Variants of a nanobody against an IraD/Gp25-like protein

The target was an IraD/Gp25-like domain-containing protein from Tessaracoccus: MSIVSRPAPAQPVRAPRQALSLAGAVVETILGRRPLHQLRPHLSGHAFLSLARYVEDPHLRRAAIRRVRSQMPTERAVEASVTLDLDGRALTCVLRLDVRRGAWRCTHLTVLTPLGAVAA

The starting nanobody, numbered sequentially along its chain, was: QLQLVESGGGLVQPGGSLRLSCEASGFTVSTNLMAWYRQAPGKQRELVAFILTRGTAYYADSVKGRFTISRDNAKNTVYLQMNSLRPEDTAIYYCAKLGTRGFAPEKLYWGKGTPVTVSS

Structure prediction before any mutation:
Amino acid sequence: MSIVSRPAPAQPVRAPRQALSLAGAVVETILGRRPLHQLRPHLSGHAFLSLARYVEDPHLRRAAIRRVRSQMPTERAVEASVTLDLDGRALTCVLRLDVRRGAWRCTHLTVLTPLGAVAA
Amino acid sequence: QLQLVESGGGLVQPGGSLRLSCEASGFTVSTNLMAWYRQAPGKQRELVAFILTRGTAYYADSVKGRFTISRDNAKNTVYLQMNSLRPEDTAIYYCAKLGTRGFAPEKLYWGKGTPVTVSS
Repeated sequence: MSIVSRPAPAQPVRAPRQALSLAGAVVETILGRRPLHQLRPHLSGHAFLSLARYVEDPHLRRAAIRRVRSQMPTERAVEASVTLDLDGRALTCVLRLDVRRGAWRCTHLTVLTPLGAVAA
Repeated sequence: QLQLVESGGGLVQPGGSLRLSCEASGFTVSTNLMAWYRQAPGKQRELVAFILTRGTAYYADSVKGRFTISRDNAKNTVYLQMNSLRPEDTAIYYCAKLGTRGFAPEKLYWGKGTPVTVSS
């Protein structure tokens, strides 16, 4: 009875379908399989600018999705990691998605390499 | 070495127009993703517009239809034409260049800003 409010026990909570669908759409856009303009309302300004940068890189269009992992650090946030295969190399696309007033948006997007970035 | 210099800001009445300029040195605007951001007092800096290297432009919903981003490659200059100005457009406007190399996290390079005040 005198318990300070306990957080709910950690459980494997599946990311909402809307959030996973958005994460997939962002990656499809990076791969050149979805037009950039369709994503505009679904990303924050900074994330959309990052997406636009990746869309302008033609090498990423040859990548293939290898693995998708996600977790919910809070009930209003999804963190997704998408492993891409590109020319025999593994890249990790890291996304943060947040919900506001029932609408999910991608708020952070970056593509990482295991050996660091190579300057073009 | 890399420099962005904004100009063209000032005081204007609602419904008026201003043209902002961003003169770049140390890099070529036509081969870089260029953006305009703004920061109103007490608010976070927000994306206003950007232009892809291939020339396609994107706008925040709050300015779409009223603002036009463009560039003059011979002058190595990016412009923001602002029409039908409203008091909520009052802000310091910043030109920005997004790094375009490799897969590293995005990095923005900023100018010093040019203030715009829209008031009756």

However plausible, the structures and binding effects described here are predictions, not measurements.

The first variant put L33I in CDR1 and G102I in CDR3 of a starting design that could not be placed reliably on the target. It outperformed the start by far in silico and became the incumbent. Ile33 lay against target Arg53, while Ile102 met target Tyr54, Asp57 and Leu60, its backbone hydrogen-bonding to Asp57. Replacing glycine probably added nonpolar surface and steadied the loop, though either mutation could have contributed.

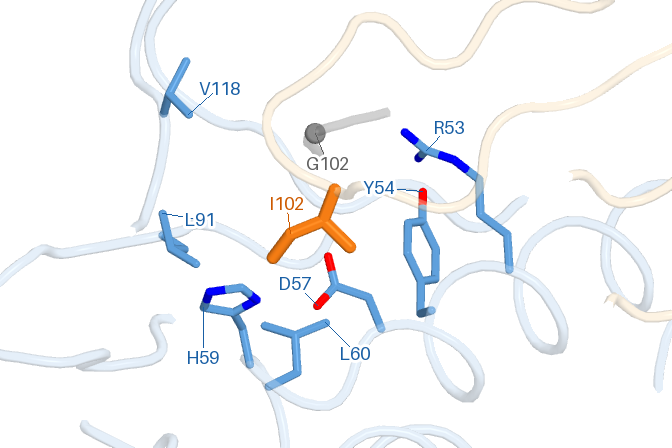
G102I is shown with the old residue gray, the new orange and the target blue, including Tyr54, Asp57 and Leu60. The close-ups each come from a single predicted structure, whose polar contacts are dashed; only those that persist from model to model count as bonds in the text.

Next, F103R replaced a CDR3 ring that rested on target Leu86, Thr113, Ala117 and Val118. In silico, the variant badly underperformed the incumbent. Arg103 found no lasting partner and binder Ile102 lost its hydrogen bond, although binder Arg54 gained a salt bridge to target Glu56. A charged group apparently suited this largely nonpolar patch poorly.

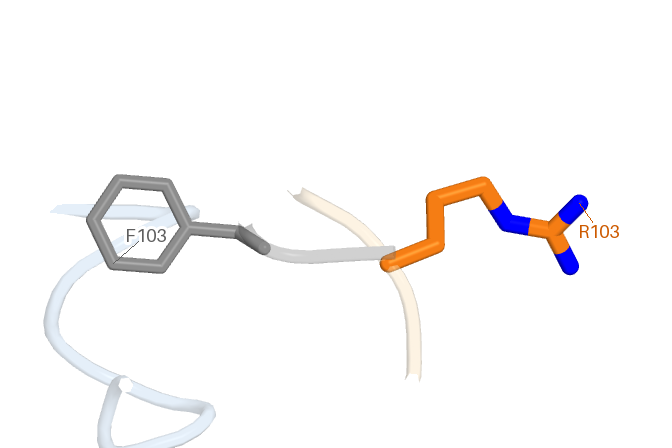
F103R is shown with the old binder laid onto the new pose.

L52Y and L98W changed a CDR2 leucine touching target Glu56 and a CDR3 leucine touching target Leu49 and Arg53. The pair underperformed heavily in silico. No dependable binding mode remained, so crowding by the larger rings was only a guess.

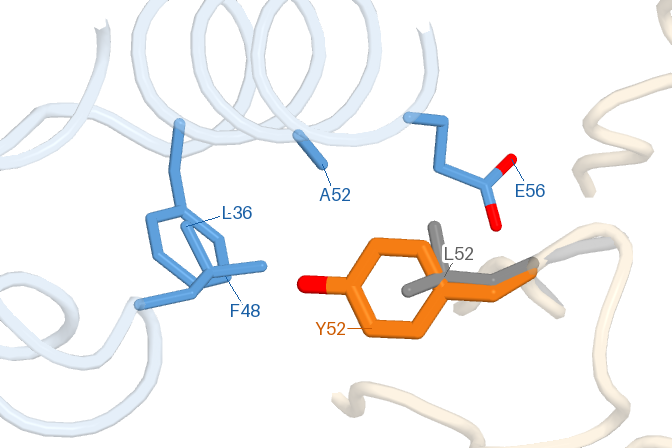
L52Y is laid onto the earlier pose, near target Leu36, Phe48, Ala52 and Glu56.

In CDR3, G99Y was combined with L108W. Gly99 had bonded through its backbone to target Arg53, and Leu108 had grazed target His46 and Leu49. This variant underperformed by a wide margin in silico. Tyr99 kept the hydrogen bond and Trp108 settled on Leu49, but binder Thr100 left target Glu56, and binder Glu106 lost its hydrogen bond to target Ser50 and its packing on Arg53. The added bulk may have displaced the loop.

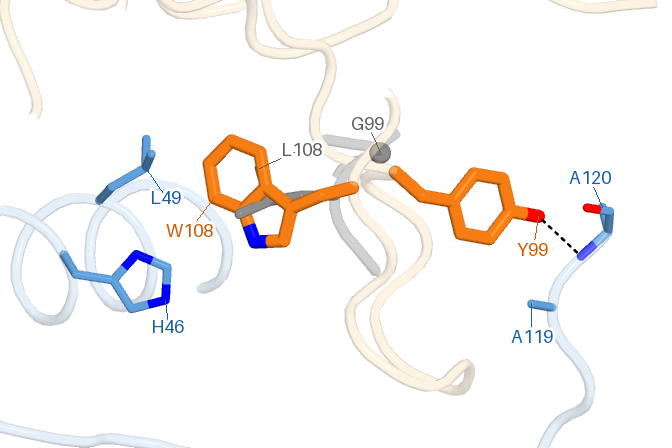
G99Y and L108W appear with target His46, Leu49, Ala119 and Ala120.

I33K and F50V altered the isoleucine on target Arg53 and a CDR2 ring covering target Phe48, Leu49 and Ala52. The result greatly underperformed in silico. Lys33 hydrogen-bonded to the backbone of target Arg53 and Val55, while Val50 only brushed Leu49 and Ala52. The nanobody shifted, breaking the links from its Tyr59 and Asp61 to target Arg40. New polar bonds seemingly could not repay the lost packing.

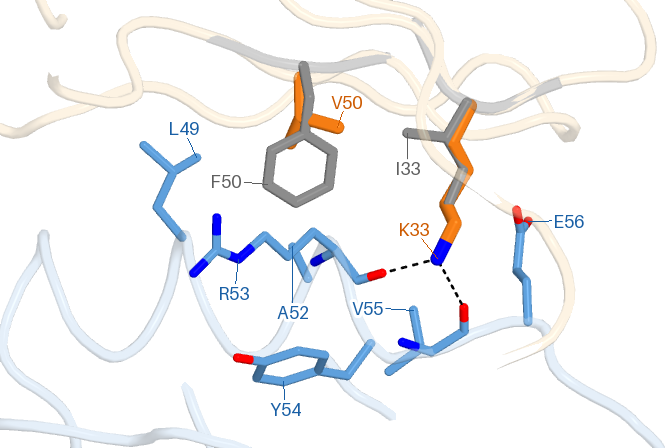
I33K and F50V appear near target Leu49, Ala52, Arg53 and Val55, with the old binder laid onto the new pose.

I33V and G99Y changed two neighbours of target Arg53, one that packed against it and one that bonded to it through the backbone. In silico they underperformed severely, leaving no trustworthy pose. Both variants containing Tyr99 had fared poorly, suggesting that the loop needed glycine's small size or flexibility, but neither isolated that mutation.

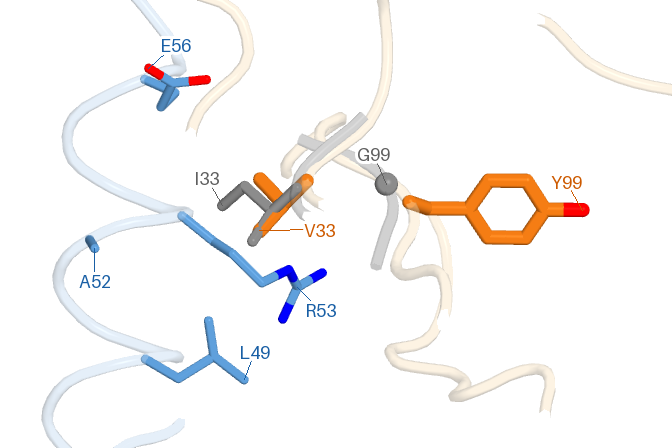
I33V and G99Y are drawn with target Leu49, Ala52, Arg53 and Glu56.

Then came F50I and L98P, replacing the ring on target Phe48, Leu49 and Ala52 and the leucine on target Leu49 and Arg53. This pair outperformed the incumbent in silico, and both were carried forward. Ile50 retained Phe48 and Leu49, and Pro98 kept both of leucine's partners. Binder Ile33 gained target Ala52 and Glu56, and binder Ile102 reached Arg53, though other contacts with Glu56 and the salt bridge to target Arg40 lapsed. Proline may have stiffened CDR3, or the smaller residue 50 may have allowed a closer approach.

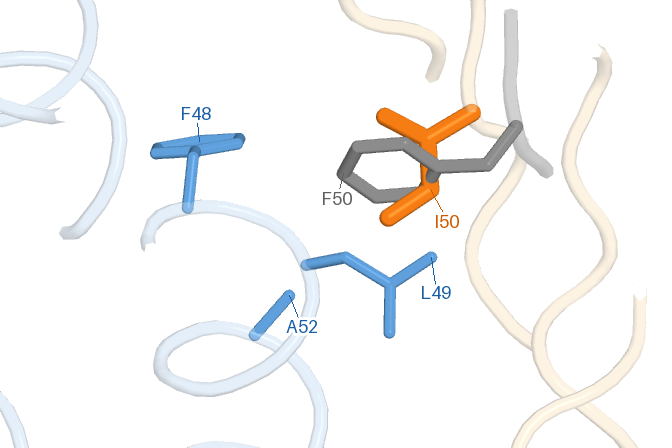
F50I is shown beside target Phe48, Leu49 and Ala52.

E106L exchanged a CDR3 glutamate that hydrogen-bonded to target Ser50 and leaned on both Ser50 and Arg53. It outperformed in silico, giving a new incumbent. Leu106 spanned target His46, Leu49, Ser50 and Arg53, and the backbone of binder Ala104 gained a bond to Arg53, while binder Pro98 lost its contacts. Covering these helical turns with a nonpolar side chain was probably worth more than a hydrogen bond from a carboxylate, which is costly to strip of water.

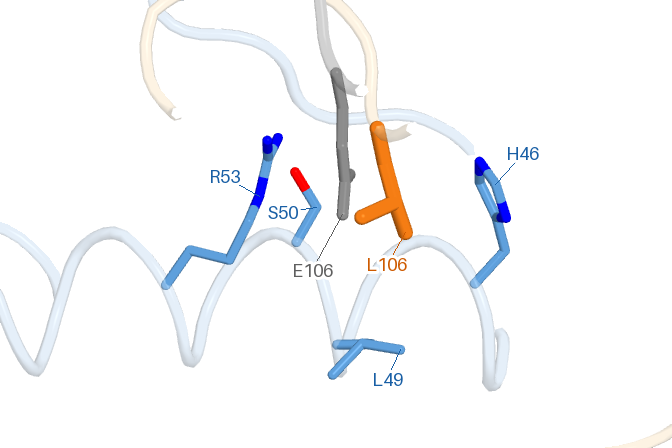
E106L is shown with target His46, Leu49, Ser50 and Arg53.

I50Y changed an isoleucine that by now touched only target Phe48. The variant underperformed in silico. Tyr50 reached target Leu49 as well, but binder Leu108 lost its hold on that residue. The ring may simply have traded one contact for another while bringing a hydroxyl into a nonpolar spot.

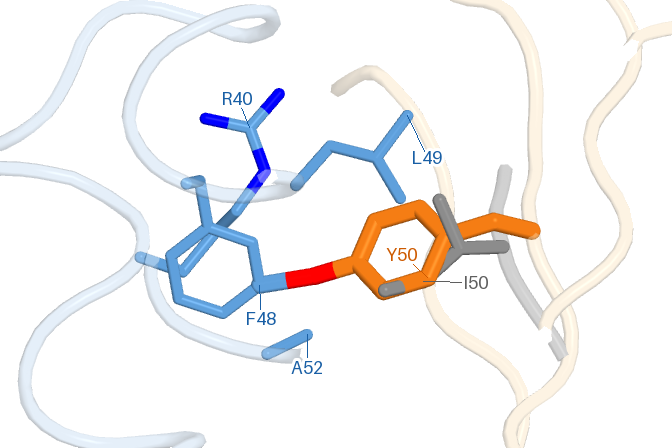
I50Y appears with target Arg40, Phe48, Leu49 and Ala52.

I102T came with L108G. Ile102 had lain against target Arg53, Tyr54 and Asp57, with a backbone bond to Tyr54, and Leu108 against target Leu49. Together the mutations underperformed sharply in silico. Thr102 still touched Tyr54 and hydrogen-bonded to Asp57, but Gly108 held nothing, and binder Phe103 slipped off Tyr54. Shedding nonpolar surface at two sites was the likely cost.

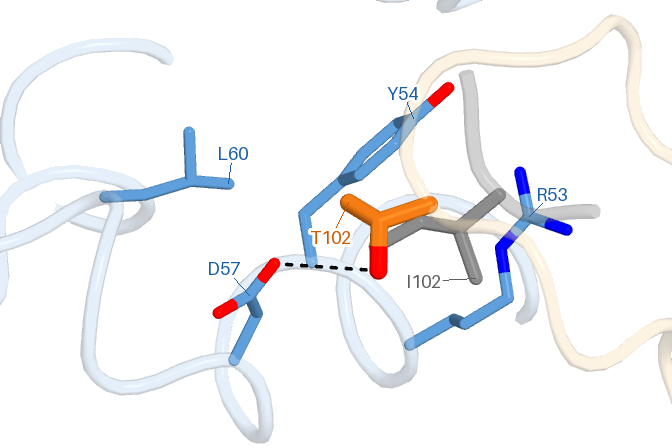
I102T is drawn among target Arg53, Tyr54, Asp57 and Leu60.

L52H and R101W replaced the leucine on target Glu56 and a CDR3 arginine whose backbone bonded to target Arg53. In silico, this variant underperformed the incumbent by far. It could not be positioned with confidence, so there were no contacts to explain the result or to single out either mutation.

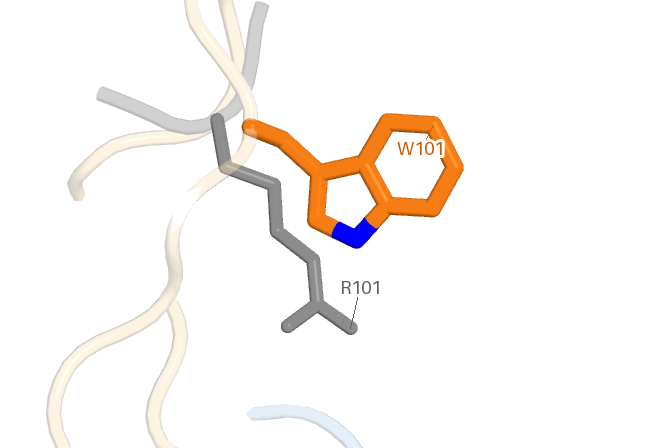
R101W is shown in close-up.

Y59E changed a CDR2 tyrosine whose backbone hydrogen-bonded to target Arg40. It ran about level with the incumbent in silico and was not kept. Glu59 merely skimmed Arg40 despite their opposite charges, which suggested that little depended on this contact.

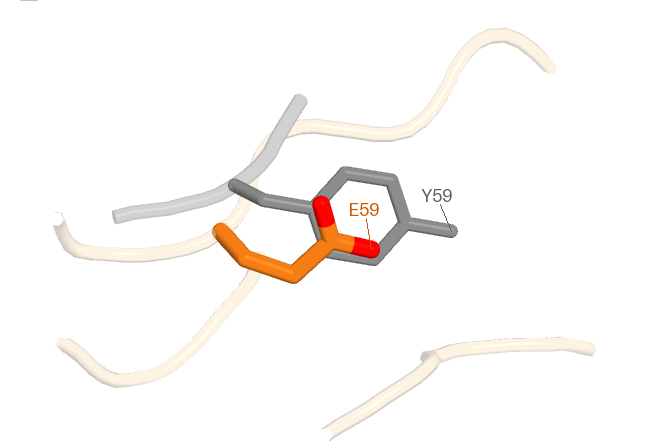
Y59E is shown in close-up.

I102N and A104L altered the isoleucine on target Arg53, Tyr54 and Asp57 and the alanine whose backbone bonded to Arg53. The combination underperformed in silico. Asn102 made no stable contact, Leu104 only grazed the target helix and the strand from Thr110 to Leu112, and binder Phe103 left Tyr54. As with threonine, a polar residue at 102 seemed a poor substitute, although neither was tested alone.

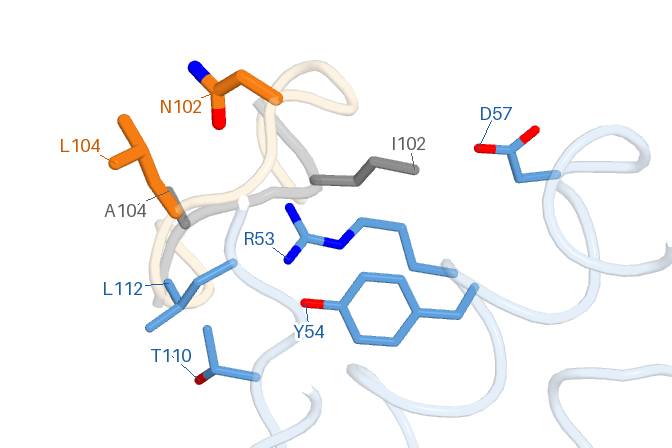
I102N and A104L appear with target Arg53, Tyr54, Asp57, Thr110 and Leu112.

I50F was paired with F103Y. Ile50 had touched target Phe48, and Phe103 now sat on target Tyr54, Leu60, Val111 and Thr113. The variant roughly matched the incumbent in silico and did not replace it. Phe50 regained target Leu49 and Ala52, and Tyr103 kept the ring's partners while hydrogen-bonding to target Asp57. Contacts lost by binder Ile33 and Leu108 may have offset these gains.

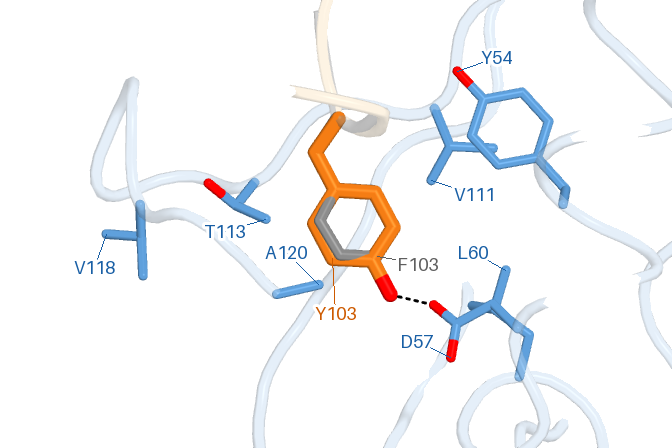
F103Y is drawn with target Tyr54, Asp57, Leu60, Val111 and Thr113.

F103R and A104S changed that same ring and the neighbouring alanine bonded to target Arg53. In silico the pair underperformed. Arg103 formed a salt bridge with target Asp57, and the Ser104 backbone bonded to target Tyr54 and Val111. Those polar links apparently did not make up for the ring's packing.

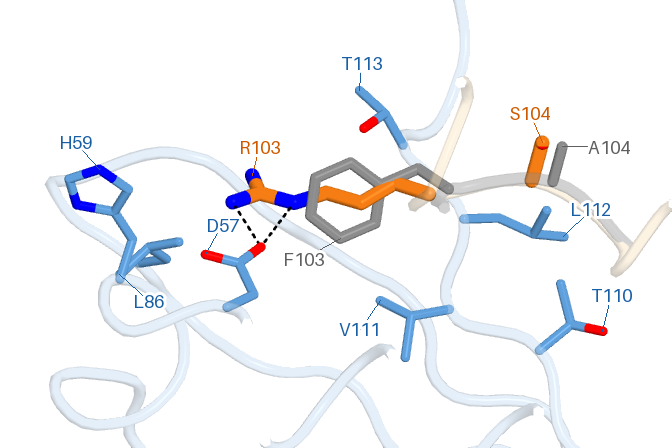
F103R and A104S are shown near target Asp57, Val111, Leu112 and Thr113.

Another variant joined L52S to F103R, replacing the leucine on target Glu56 and the ring between target Tyr54 and Val111. It underperformed the incumbent in silico. Ser52 scarcely reached Glu56, while Arg103 paired with target Asp57 and lay on target Thr113. The missing ring was again the likeliest cause, with serine's share unknown.

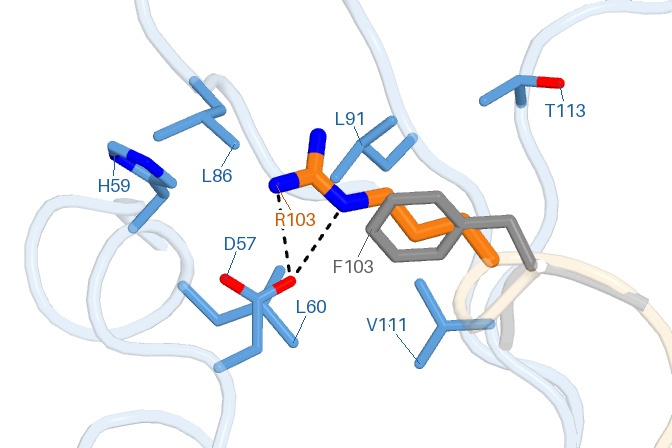
F103R appears with target Asp57, Leu60, Val111 and Thr113.

P105S replaced a CDR3 proline resting on target Thr110. Performance in silico was essentially unchanged, and the incumbent stayed. Ser105 made only glancing contact with target Arg53, His108 and Thr110, so neither proline's rigidity nor its packing appeared essential here.

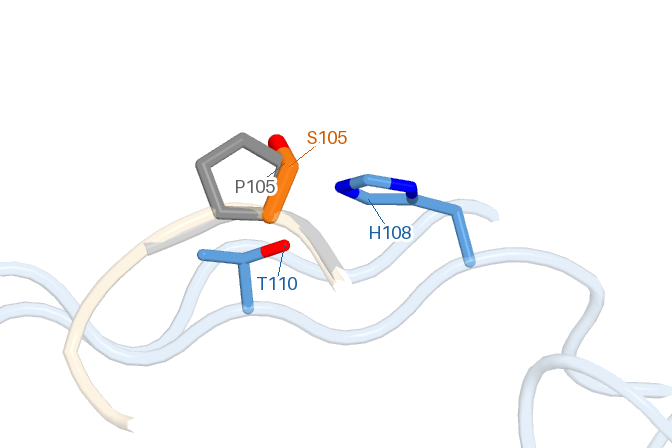
P105S is shown beside target His108 and Thr110.

R54K and A104G changed a CDR2 arginine near the similarly charged target Arg61 and the alanine bonded to target Arg53. The variant about equalled the incumbent in silico and was not adopted. Lys54 brushed target Glu56, and Gly104 formed a backbone-to-backbone hydrogen bond with target Val111. Lysine preserved the positive charge, and the contacts gained and lost elsewhere probably cancelled out.

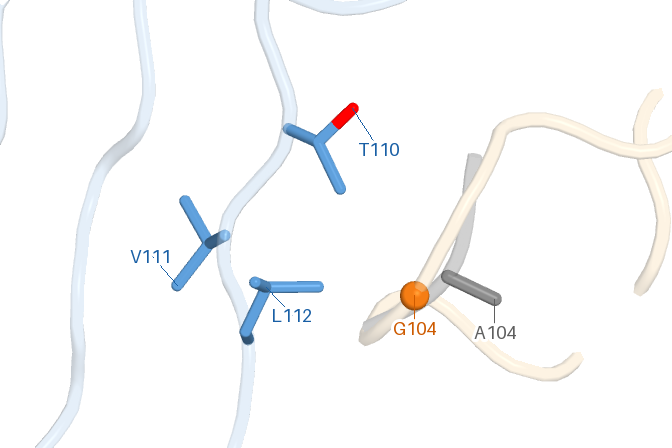
A104G is drawn with target Thr110, Val111 and Leu112.

The best design overall carried L33I, F50I, L98P, G102I and E106L, and it far outperformed the start in silico: QLQLVESGGGLVQPGGSLRLSCEASGFTVSTNIMAWYRQAPGKQRELVAIILTRGTAYYADSVKGRFTISRDNAKNTVYLQMNSLRPEDTAIYYCAKPGTRIFAPLKLYWGKGTPVTVSS

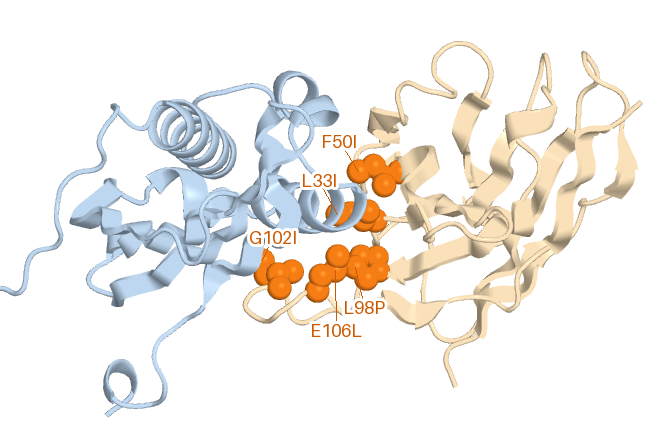
The final complex shows the target pale blue, the binder pale orange and the side chains changed from the start as orange spheres.

What did this target want from a binder? The predictions favored nonpolar side chains laid along its helical surface from His46 to Leu60, with CDR3 doing much of the work. On the binder, that meant isoleucine at 102 against target Arg53 and Tyr54, an aromatic ring at 103 between target Tyr54, Leu60 and Val111, and leucine at 106 across target His46, Leu49 and Ser50. Single mutations supported the choices at 103 and 106, whereas the case for 102 rested on pairs.

Around this core, the favored model placed binder Ile33 on target Ala52 and Arg53, binder Ile50 on target Phe48, binder Leu52 on target Glu56 and binder Leu108 on target Leu49. Binder positions 54, 59, 104 and 105 each tolerated a substitution. The predictions disfavored arginine at 103, even with a salt bridge, and tyrosine at 50, as well as combinations that put polar residues at 33 or 102 or aromatic rings at 52, 98, 99 or 101. On this surface, a new hydrogen bond or charge pair was seldom predicted to repay the loss of well-fitted packing.